# Editing a minibinder against a Paenibacillus herberti protein

The target was the HTH araC/xylS-type domain-containing protein of Paenibacillus herberti.

Target sequence: METMLRVLSEMNINSTLYAKQFRSRAESGDTEEMWSYVLEVSTVICERIQYSNTPSEMEIGSKLLDYVNRNYTESDVSLKSLAAMIDMSVSSVSKTFKEVAGVNFYDYLSRLRMERAKELLRENSGDMEKIASTVGYENVYSFKRAFARYEGIKPGEYAQKWDGAG

Starting binder sequence: MREEYREFLRYLRELGRELRREGHEEIMPEIGETAFEVLYDFYRSGSFDVEEGKRTVRAAVERQVRARQ

A model of the two together, with the target as the first chain:
């Protein structure tokens, strides 16, 4: 029973239901009935394995999150590109991403890009156009607007605040 | 259902009959647990090698029979 419950739980199958049914049949003391139940649970597991050759919603969400975390600096990262990557509709990707990440896709992406921009500005502000492109913005105007919205001050002011201290 | 899954389930069904026939009913709960482990390993690996699964269950039967002598 312990193994059954662990396996069912790991496969997102309702283990509470099967634990109740198993306990009832074990109390009968009939080994034929007990083995029939083993076969029933095994059949359910096999059906789940067949469907798990299609990634679960949770596995898909984790894959989407990992992809965005690694690739947020690419300017073409979007709900559309993610949907194409996973062979899902844009609306499904948006919903799945929000369920896993806890926030919508574009808010999450913006946060990653702005935190990276702050790191670059603290190291050496340099060329604003280069920083914008490095964090995934197509033009510096869009970057400056997004940064000011996110931080409350312009990127140049942020960089000067850190460098001017020294 | 894929034929490999049906074949493994048929194997388990026949194994239960075999174990009862040979008087090994006491090990059947543990063998059931082994079958669940085999199926979970198939789930995690994404690879369903039914012959390996049968060998694993058979080895467990042999161990349990020896342990209860």
């Amino acid at each position: 029973m312990e193994t059954m419950l662990r396996v069912l739980s790991e496969m997102n199958i309702n283990s509470t239901l099967y634990a109740k049914q198993f306990r009832s049949r074990a109390e009968s003391g009939d080994t034929e009935e007990m083995w029939s139940y083993v076969l029933e649970v095994s059949t359910v597991i096999c059906e789940r394995i067949q469907y798990s050759n299609t990634p679960s919603e949770m596995e898909i969400g984790s894959k989407l999150l990992d992809y965005v975390n690694r690739n947020y600096t690419e300017s073409d990262v979007s709900l559309k590109s993610l949907a194409a990557m996973i062979d899902m509709s844009v609306s499904s990707v948006s919903k799945t991403f929000k369920e896993v990440a806890g926030v919508n896709f574009y808010d999450y992406l913006s946060r990653l890009r702005m935190e990276r921009a702050k790191e670059l500005l603290r190291e050496n502000s340099g060329d604003m156009e280069k920083i914008a492109s490095t964090v995934g913005y197509e033009n510096v105007y869009s970057f400056k607007r997004a940064f000011a919205r996110y931080e409350g001050i312009k990127p140049g002011e942020y960089a000067q605040k850190w460098d001017g201290a020294g | 259902m894929r034929e490999e899954y049906r074949e493994f389930l048929r194997y388990l069904r026949e194994l239960g009959r075999e174990l009862r026939r040979e008087g090994h009913e006491e090990i059947m709960p543990e063998i059931g647990e082994t079958a669940f482990e085999v199926l979970y390993d198939f789930y995690r690996s994404g690879s369903f090698d039914v012959e390996e699964g049968k060998r694993t269950v058979r080895a467990a039967v042999e161990r349990q029979v020896r342990a209860r002598q």

Every structure and outcome here came from computational prediction, and none from an assay.

## Design 1

Three binder residues were edited: arginine 20 to methionine, glutamate 33 to aspartate and tyrosine 40 to alanine. On the target, Arg20 had touched Glu32, Glu33 had hydrogen-bonded to Met1 and Thr3, and Tyr40 had covered Val7, Glu10 and Met11.

These edits were predicted to make the binder bind better, and the design became the running best. Met20 reached target Thr31 as well as Glu32, while Asp33 kept only Thr3 and Ala40 only Val7. Binder Arg44 formed a salt bridge with target Glu10, perhaps using space the tyrosine had vacated, and binder Phe36 reached Ile45. No edit could be credited individually.

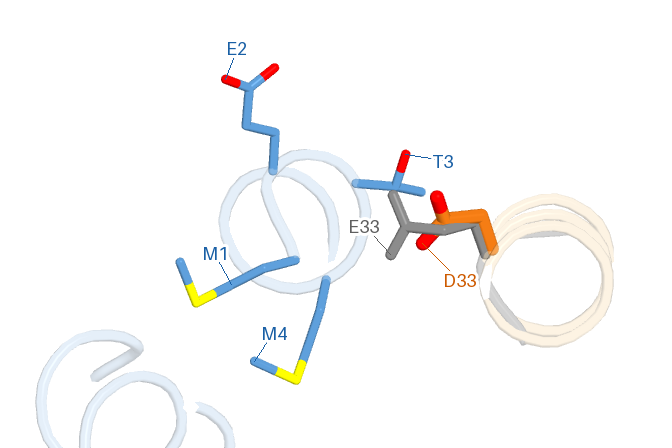
Glutamate 33 to aspartate beside target Met1 to Met4, with the old side chain gray, the new one orange and target residues blue. The close-ups each come from a single predicted structure, whose polar contacts are dashed; the text counts only contacts that most of the models share.

## Design 2

The running best received proline 29 to isoleucine and arginine 44 to leucine. Pro29 had rested against target Met34, and Arg44 had paired with target Glu10, close to the like-charged Arg6.

After these edits, the predicted affinity was lower, and neither was kept. Ile29 still met Met34, but Leu44 had no lasting contact with the target. Losing the salt bridge was the likeliest cost.

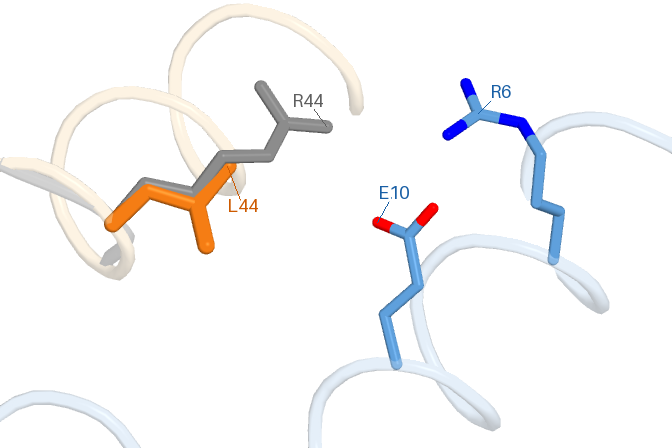
Arginine 44 to leucine, with target Arg6 and Glu10.

## Design 3

In the binder, tyrosine 5 went to leucine and glycine 32 to alanine. Tyr5 had lain against target Cys46 and Gln50, while Gly32 had only grazed target Trp35 and Val38.

Introducing the pair increased the predicted affinity, giving a new running best. Leu5 touched only Cys46, Ala32 settled against Val38, and binder Phe48 gained target Ile49. Alanine's methyl group may have filled a small hydrophobic gap while steadying the second helix, although its contribution could not be separated from the leucine's.

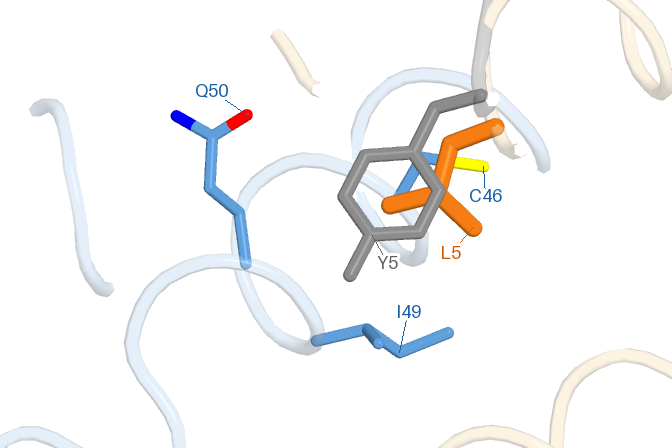
Tyrosine 5 to leucine, with target Cys46, Ile49 and Gln50.

## Design 4

The binder edits were leucine 5 to tyrosine, glutamate 25 to valine and glutamate 37 to arginine. On the target, Leu5 had touched Cys46, Glu25 had touched Thr31, and Glu37 had met Thr3 and formed a salt bridge with Arg6.

The combination was predicted to bind worse and was dropped. Tyr5 spread over Cys46, Ile49 and Gln50, though binder Phe48 lost Ile49, and Val25 kept Thr31. Arg37 put a positive charge beside Arg6, probably turning attraction into repulsion.

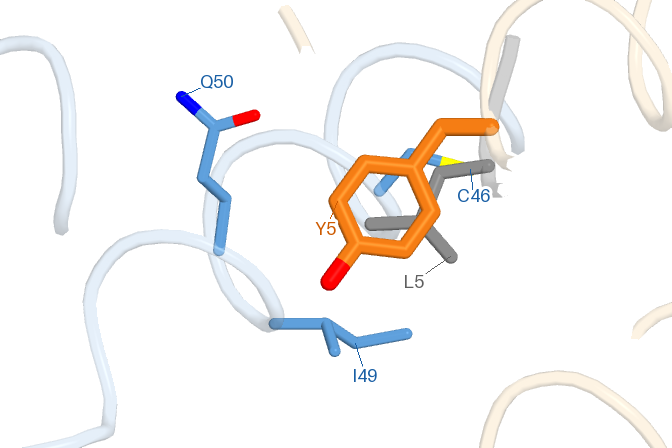
Leucine 5 to tyrosine, with target Cys46, Ile49 and Gln50.

## Design 5

Methionine 1 to leucine, methionine 28 to leucine and phenylalanine 48 to valine were made together in the binder. Met1 had contacted target Cys46, Glu47 and Gln50; Met28, target Thr31 and Trp35; and Phe48, target Ile49.

After these edits, the predicted affinity was about the same, so the running best stood. Leu1 lost the backbone hydrogen bond to Gln50, Leu28 kept only Trp35, and Val48 scarcely reached Ile49. The lost contacts apparently contributed little.

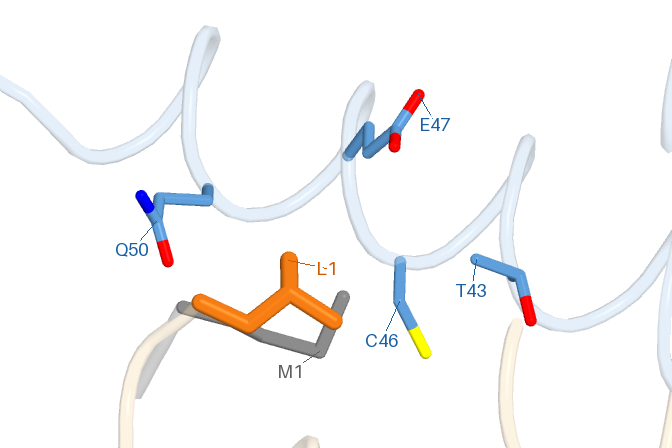
Methionine 1 to leucine, with target Thr43, Cys46, Glu47 and Gln50.

## Design 6

The binder received arginine 2 to serine and methionine 28 to leucine. Arg2 had made a backbone hydrogen bond with target Gln50, and Met28 had leaned on target Thr31 and Trp35.

Introducing them left the predicted affinity essentially unchanged, and they were not retained. Both new residues preserved those contacts. A backbone bond need not depend on the side chain, and leucine resembles methionine in size and hydrophobicity.

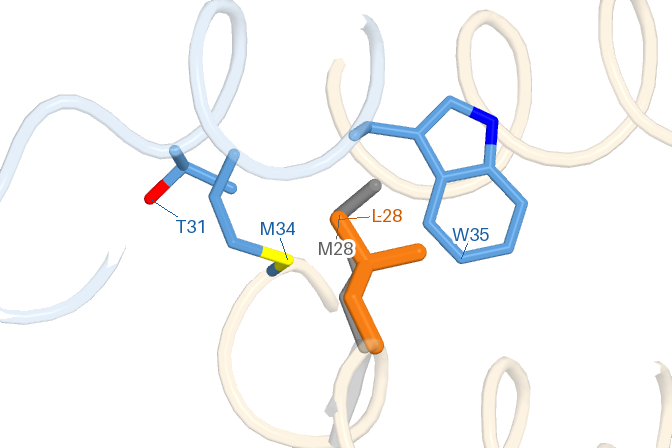
Methionine 28 to leucine, with target Thr31, Met34 and Trp35.

## Design 7

Binder glycine 16 went to isoleucine and glutamate 37 to tyrosine. Gly16 had sat at the edge of target Trp35, and Glu37 had engaged target Thr3 and Arg6.

The pair was predicted to weaken binding and was discarded. Ile16 pressed against Trp35 and Leu39, but binder Leu12 lost its backbone hydrogen bond to Trp35, suggesting that the added bulk disturbed the fit. Tyr37 gave up the salt bridge and only brushed Thr3 and Arg6.

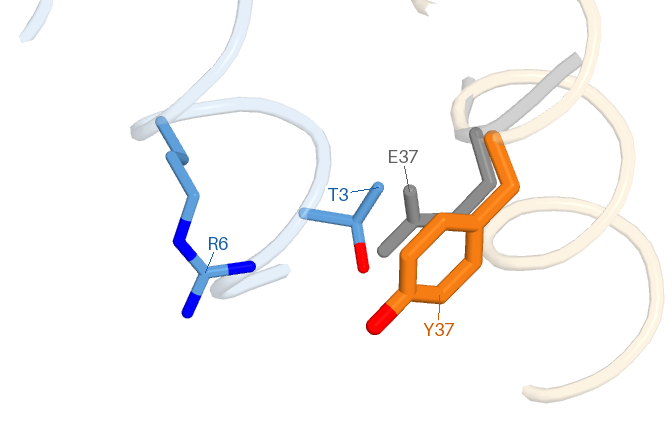
Glutamate 37 to tyrosine, with target Thr3 and Arg6.

## Design 8

The edits were arginine 13 to methionine and glycine 16 to valine. Binder Arg13 had lain along target Leu39, and Gly16 had made glancing contact with target Trp35.

After them, the modelled affinity was lower, leaving the running best in place. Met13 hardly reached Leu39. Val16, like isoleucine before it, met Trp35 and Leu39, and the hydrogen bond from binder Leu12 vanished again. The repetition suggested too little room for a branched side chain at position 16.

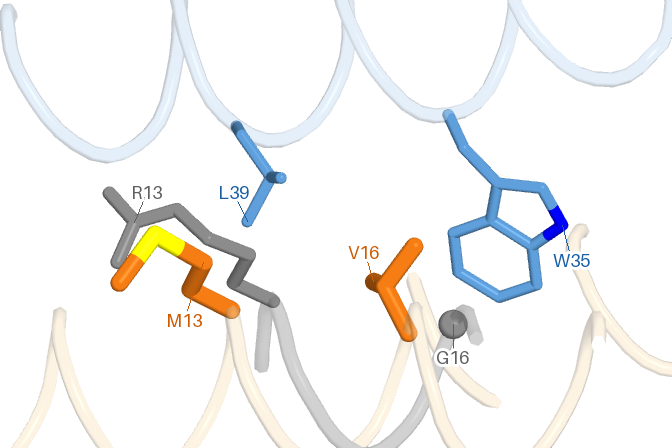
Glycine 16 to valine and arginine 13 to methionine, with target Trp35 and Leu39.

## Design 9

In the binder, leucine 9 went to tyrosine and tyrosine 43 to asparagine. Leu9 had nestled among target Ser42, Thr43 and Cys46, while Tyr43 had spanned target Met11, Ile49 and Ser52.

Introducing these edits decreased the predicted affinity, and both were dropped. Tyr9 left the leucine's site for target Leu39, perhaps because its ring did not fit. Asn43 kept Met11 and Ile49 but offered them less nonpolar surface.

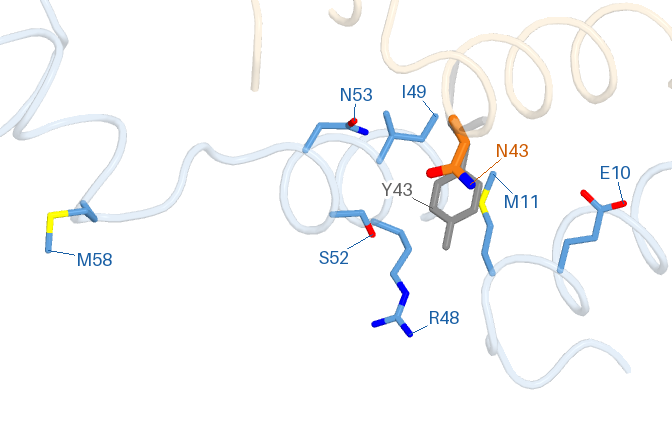
Tyrosine 43 to asparagine, with target residues including Met11, Ile49 and Ser52.

## Design 10

Methionine 1 to glutamate was combined with leucine 12 to isoleucine. Binder Met1 had contacted target Cys46, Glu47 and Gln50, and Leu12 had made its backbone hydrogen bond with target Trp35.

The edited binder was predicted to bind worse and was set aside. Ile12 kept that bond and added contact with Trp35 and Leu39. Glu1 only skimmed Gln50, and binder Arg2 lost its hydrogen bond there. Since leucine had been tolerated at position 1, a negative charge near target Glu47 was a plausible cause.

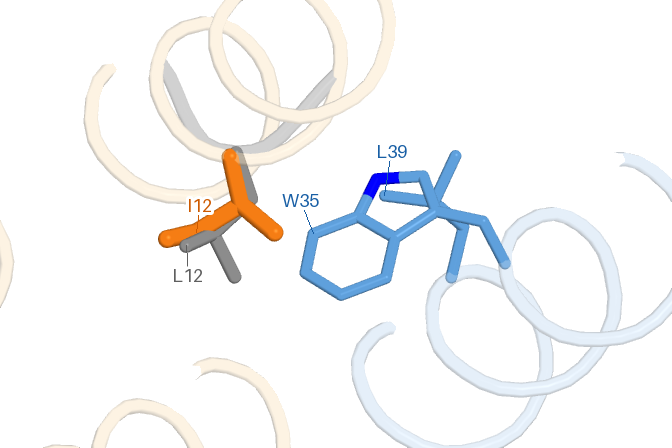
Leucine 12 to isoleucine, with target Trp35 and Leu39 and the old binder laid onto the new pose.

## Design 11

The binder edits were leucine 5 to glutamate, arginine 13 to glutamine and phenylalanine 42 to leucine. On the target, Leu5 had touched Cys46, Arg13 had touched Leu39, and Phe42 had grazed Ile49.

After these edits, the predicted affinity was far lower, and none was kept. Glu5 and Gln13 retained their partners, Leu42 fell out of contact, and binder Arg2 lost its bond to Gln50. These modest changes did not explain so large a drop, though a charge against nonpolar Cys46 may have been costly.

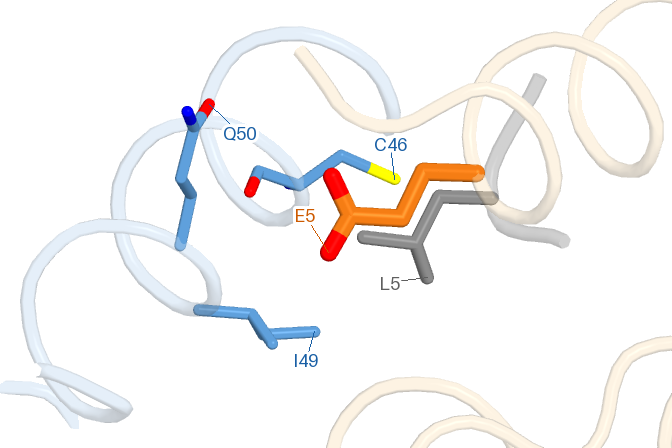
Leucine 5 to glutamate, with target Cys46, Ile49 and Gln50.

## Design 12

The binder received leucine 9 to lysine, phenylalanine 36 to leucine and leucine 39 to isoleucine. On the target, Leu9 had met Ser42, Thr43 and Cys46; Phe36 had sat among Met4, Val38, Val41 and Ile45; and Leu39 had covered Ser42, Ile45 and Ile49.

Introducing the three sharply decreased the predicted affinity, so the running best remained. Lys9 touched only Thr43, hydrogen-bonding to it, Leu36 kept only Met4, and Ile39 lost Ile49. The new polar bond apparently could not repay so much lost hydrophobic contact.

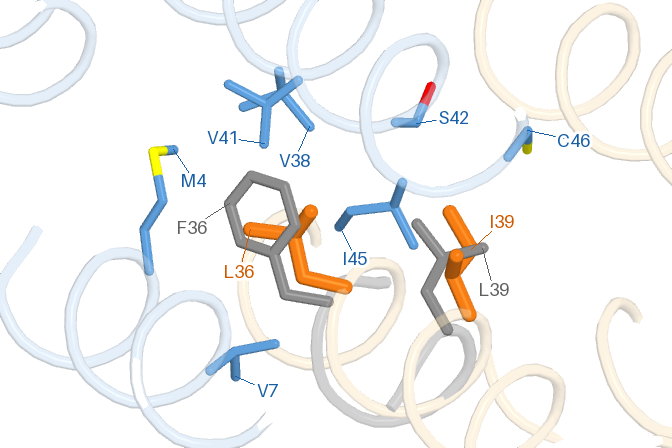
Phenylalanine 36 to leucine and leucine 39 to isoleucine, with target residues including Met4, Val38, Val41 and Ile45.

## Design 13

Binder methionine 28 went to leucine, phenylalanine 36 to valine and glutamate 37 to tyrosine. Met28 had touched target Thr31 and Trp35, Phe36 had occupied its hydrophobic pocket, and Glu37 had paired with target Arg6.

The set was predicted to make binding much worse and was abandoned. Leu28 kept Trp35, Val36 reached only target Met4 and Val7, and Tyr37 made no stable contact. Leu28 had been tolerated earlier, which pointed to the underfilled pocket and the broken salt bridge.

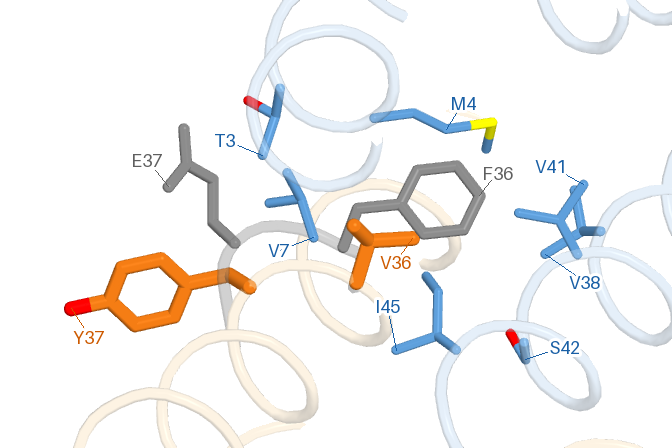
Phenylalanine 36 to valine and glutamate 37 to tyrosine, with target residues including Thr3, Met4, Val7 and Val38.

## Design 14

The binder edits were arginine 2 to glutamine, methionine 28 to phenylalanine and alanine 40 to valine. On the target, Arg2 had bonded to Gln50, Met28 had touched Thr31 and Trp35, and Ala40 had touched Val7.

After these edits, the computed affinity was lower, and they were not carried forward. All those contacts survived and Val40 added target Met11, although binder Met20 lost Thr31. The contacts gave no clear explanation; crowding at position 28 or 40 was one possibility.

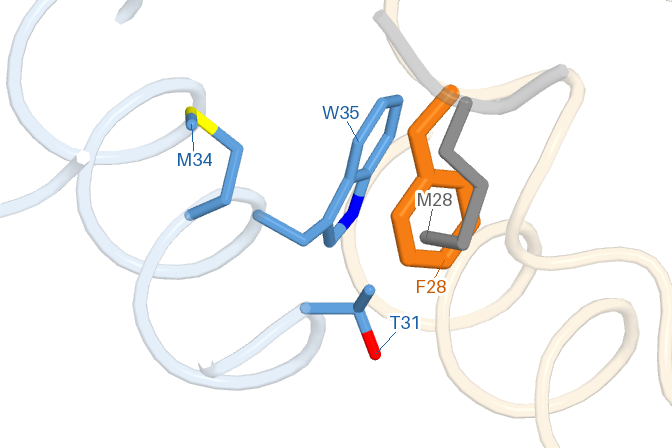
Methionine 28 to phenylalanine, with target Thr31, Met34 and Trp35.

## Design 15

In the binder, leucine 12 went to glutamate, leucine 39 to histidine and tyrosine 43 to glutamine. Leu12 had bonded through its backbone to target Trp35, while Leu39 and Tyr43 had shared target Ile49 and its surroundings.

Introducing these edits decreased the predicted affinity, and the running best stood. Glu12 added a hydrogen bond to target Ser42, but His39 lost Ile49 and Gln43 lost Ser52. The more polar side chains probably suited this largely hydrophobic face poorly.

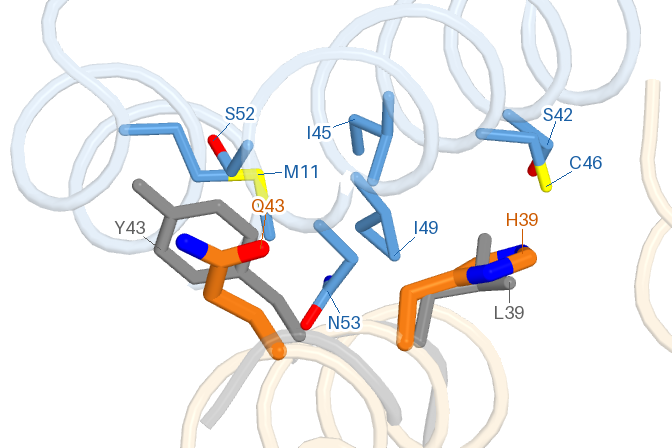
Leucine 39 to histidine and tyrosine 43 to glutamine, with target residues including Met11, Ile45, Ile49 and Ser52.

## Design 16

The binder received leucine 12 to serine, arginine 13 to lysine and aspartate 33 to valine. These residues had contacted target Trp35, Leu39 and Thr3, respectively.

The edits were predicted to make binding far worse and were discarded. The binder could not be placed reliably on the target, so there were no trustworthy new contacts and the cause remained uncertain.

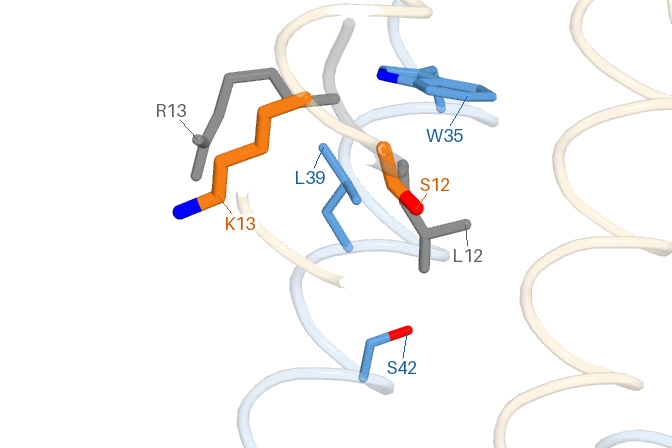
Leucine 12 to serine and arginine 13 to lysine, with target Trp35, Leu39 and Ser42.

## Design 17

Binder proline 29 went to alanine, phenylalanine 36 to glutamine and glutamate 37 to leucine. On the target, Pro29 had touched Met34, Phe36 had filled the pocket beside Val38, and Glu37 had engaged Thr3 and Arg6.

After these edits, the predicted affinity was far lower, and none was retained. Ala29 scarcely met Met34, Gln36 kept only Met4, and Leu37 kept Thr3 without the salt bridge. Like leucine and valine, glutamine seemed unable to replace the aromatic ring.

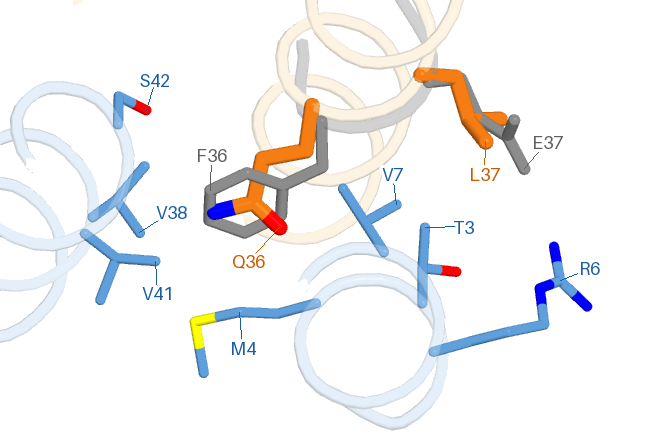
Phenylalanine 36 to glutamine and glutamate 37 to leucine, with target residues including Thr3, Met4, Arg6 and Val38.

## The best design and what the target wanted

Design 3 was the best overall, predicted to bind better than the start. It carried Leu5, Met20, Ala32, Asp33 and Ala40.

Final binder sequence: MREELREFLRYLRELGRELMREGHEEIMPEIADTAFEVLADFYRSGSFDVEEGKRTVRAAVERQVRARQ

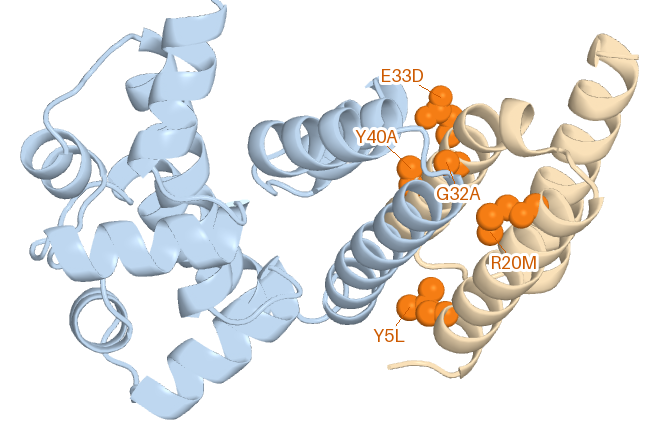
The final complex, with the target pale blue, the binder pale orange and the side chains that differ from the start as orange spheres.

Because edits always came in groups, preferences at single positions were inferences. The predictions most clearly favored binder Phe36 in the pocket formed by target Met4, Val38, Val41 and Ile45: every design that replaced it fared far worse. They also favored leucine at binder positions 5, 9 and 39 along the target helix from Ser42 to Ile49, and Tyr43 over target Met11 and Ile49. Beside this hydrophobic core, they favored complementary charges, with binder Glu37 facing target Arg6 and binder Arg44 facing target Glu10.

Small residues were preferred at binder positions 16, 32 and 40, near target Trp35, Val38 and Val7, respectively. Positions 1, 2, 28 and 48 tolerated modest changes. The predictions argued against shrinking Phe36, breaking either salt bridge, adding branched bulk at position 16, and placing charged or polar side chains against the hydrophobic face, even where they gained a hydrogen bond.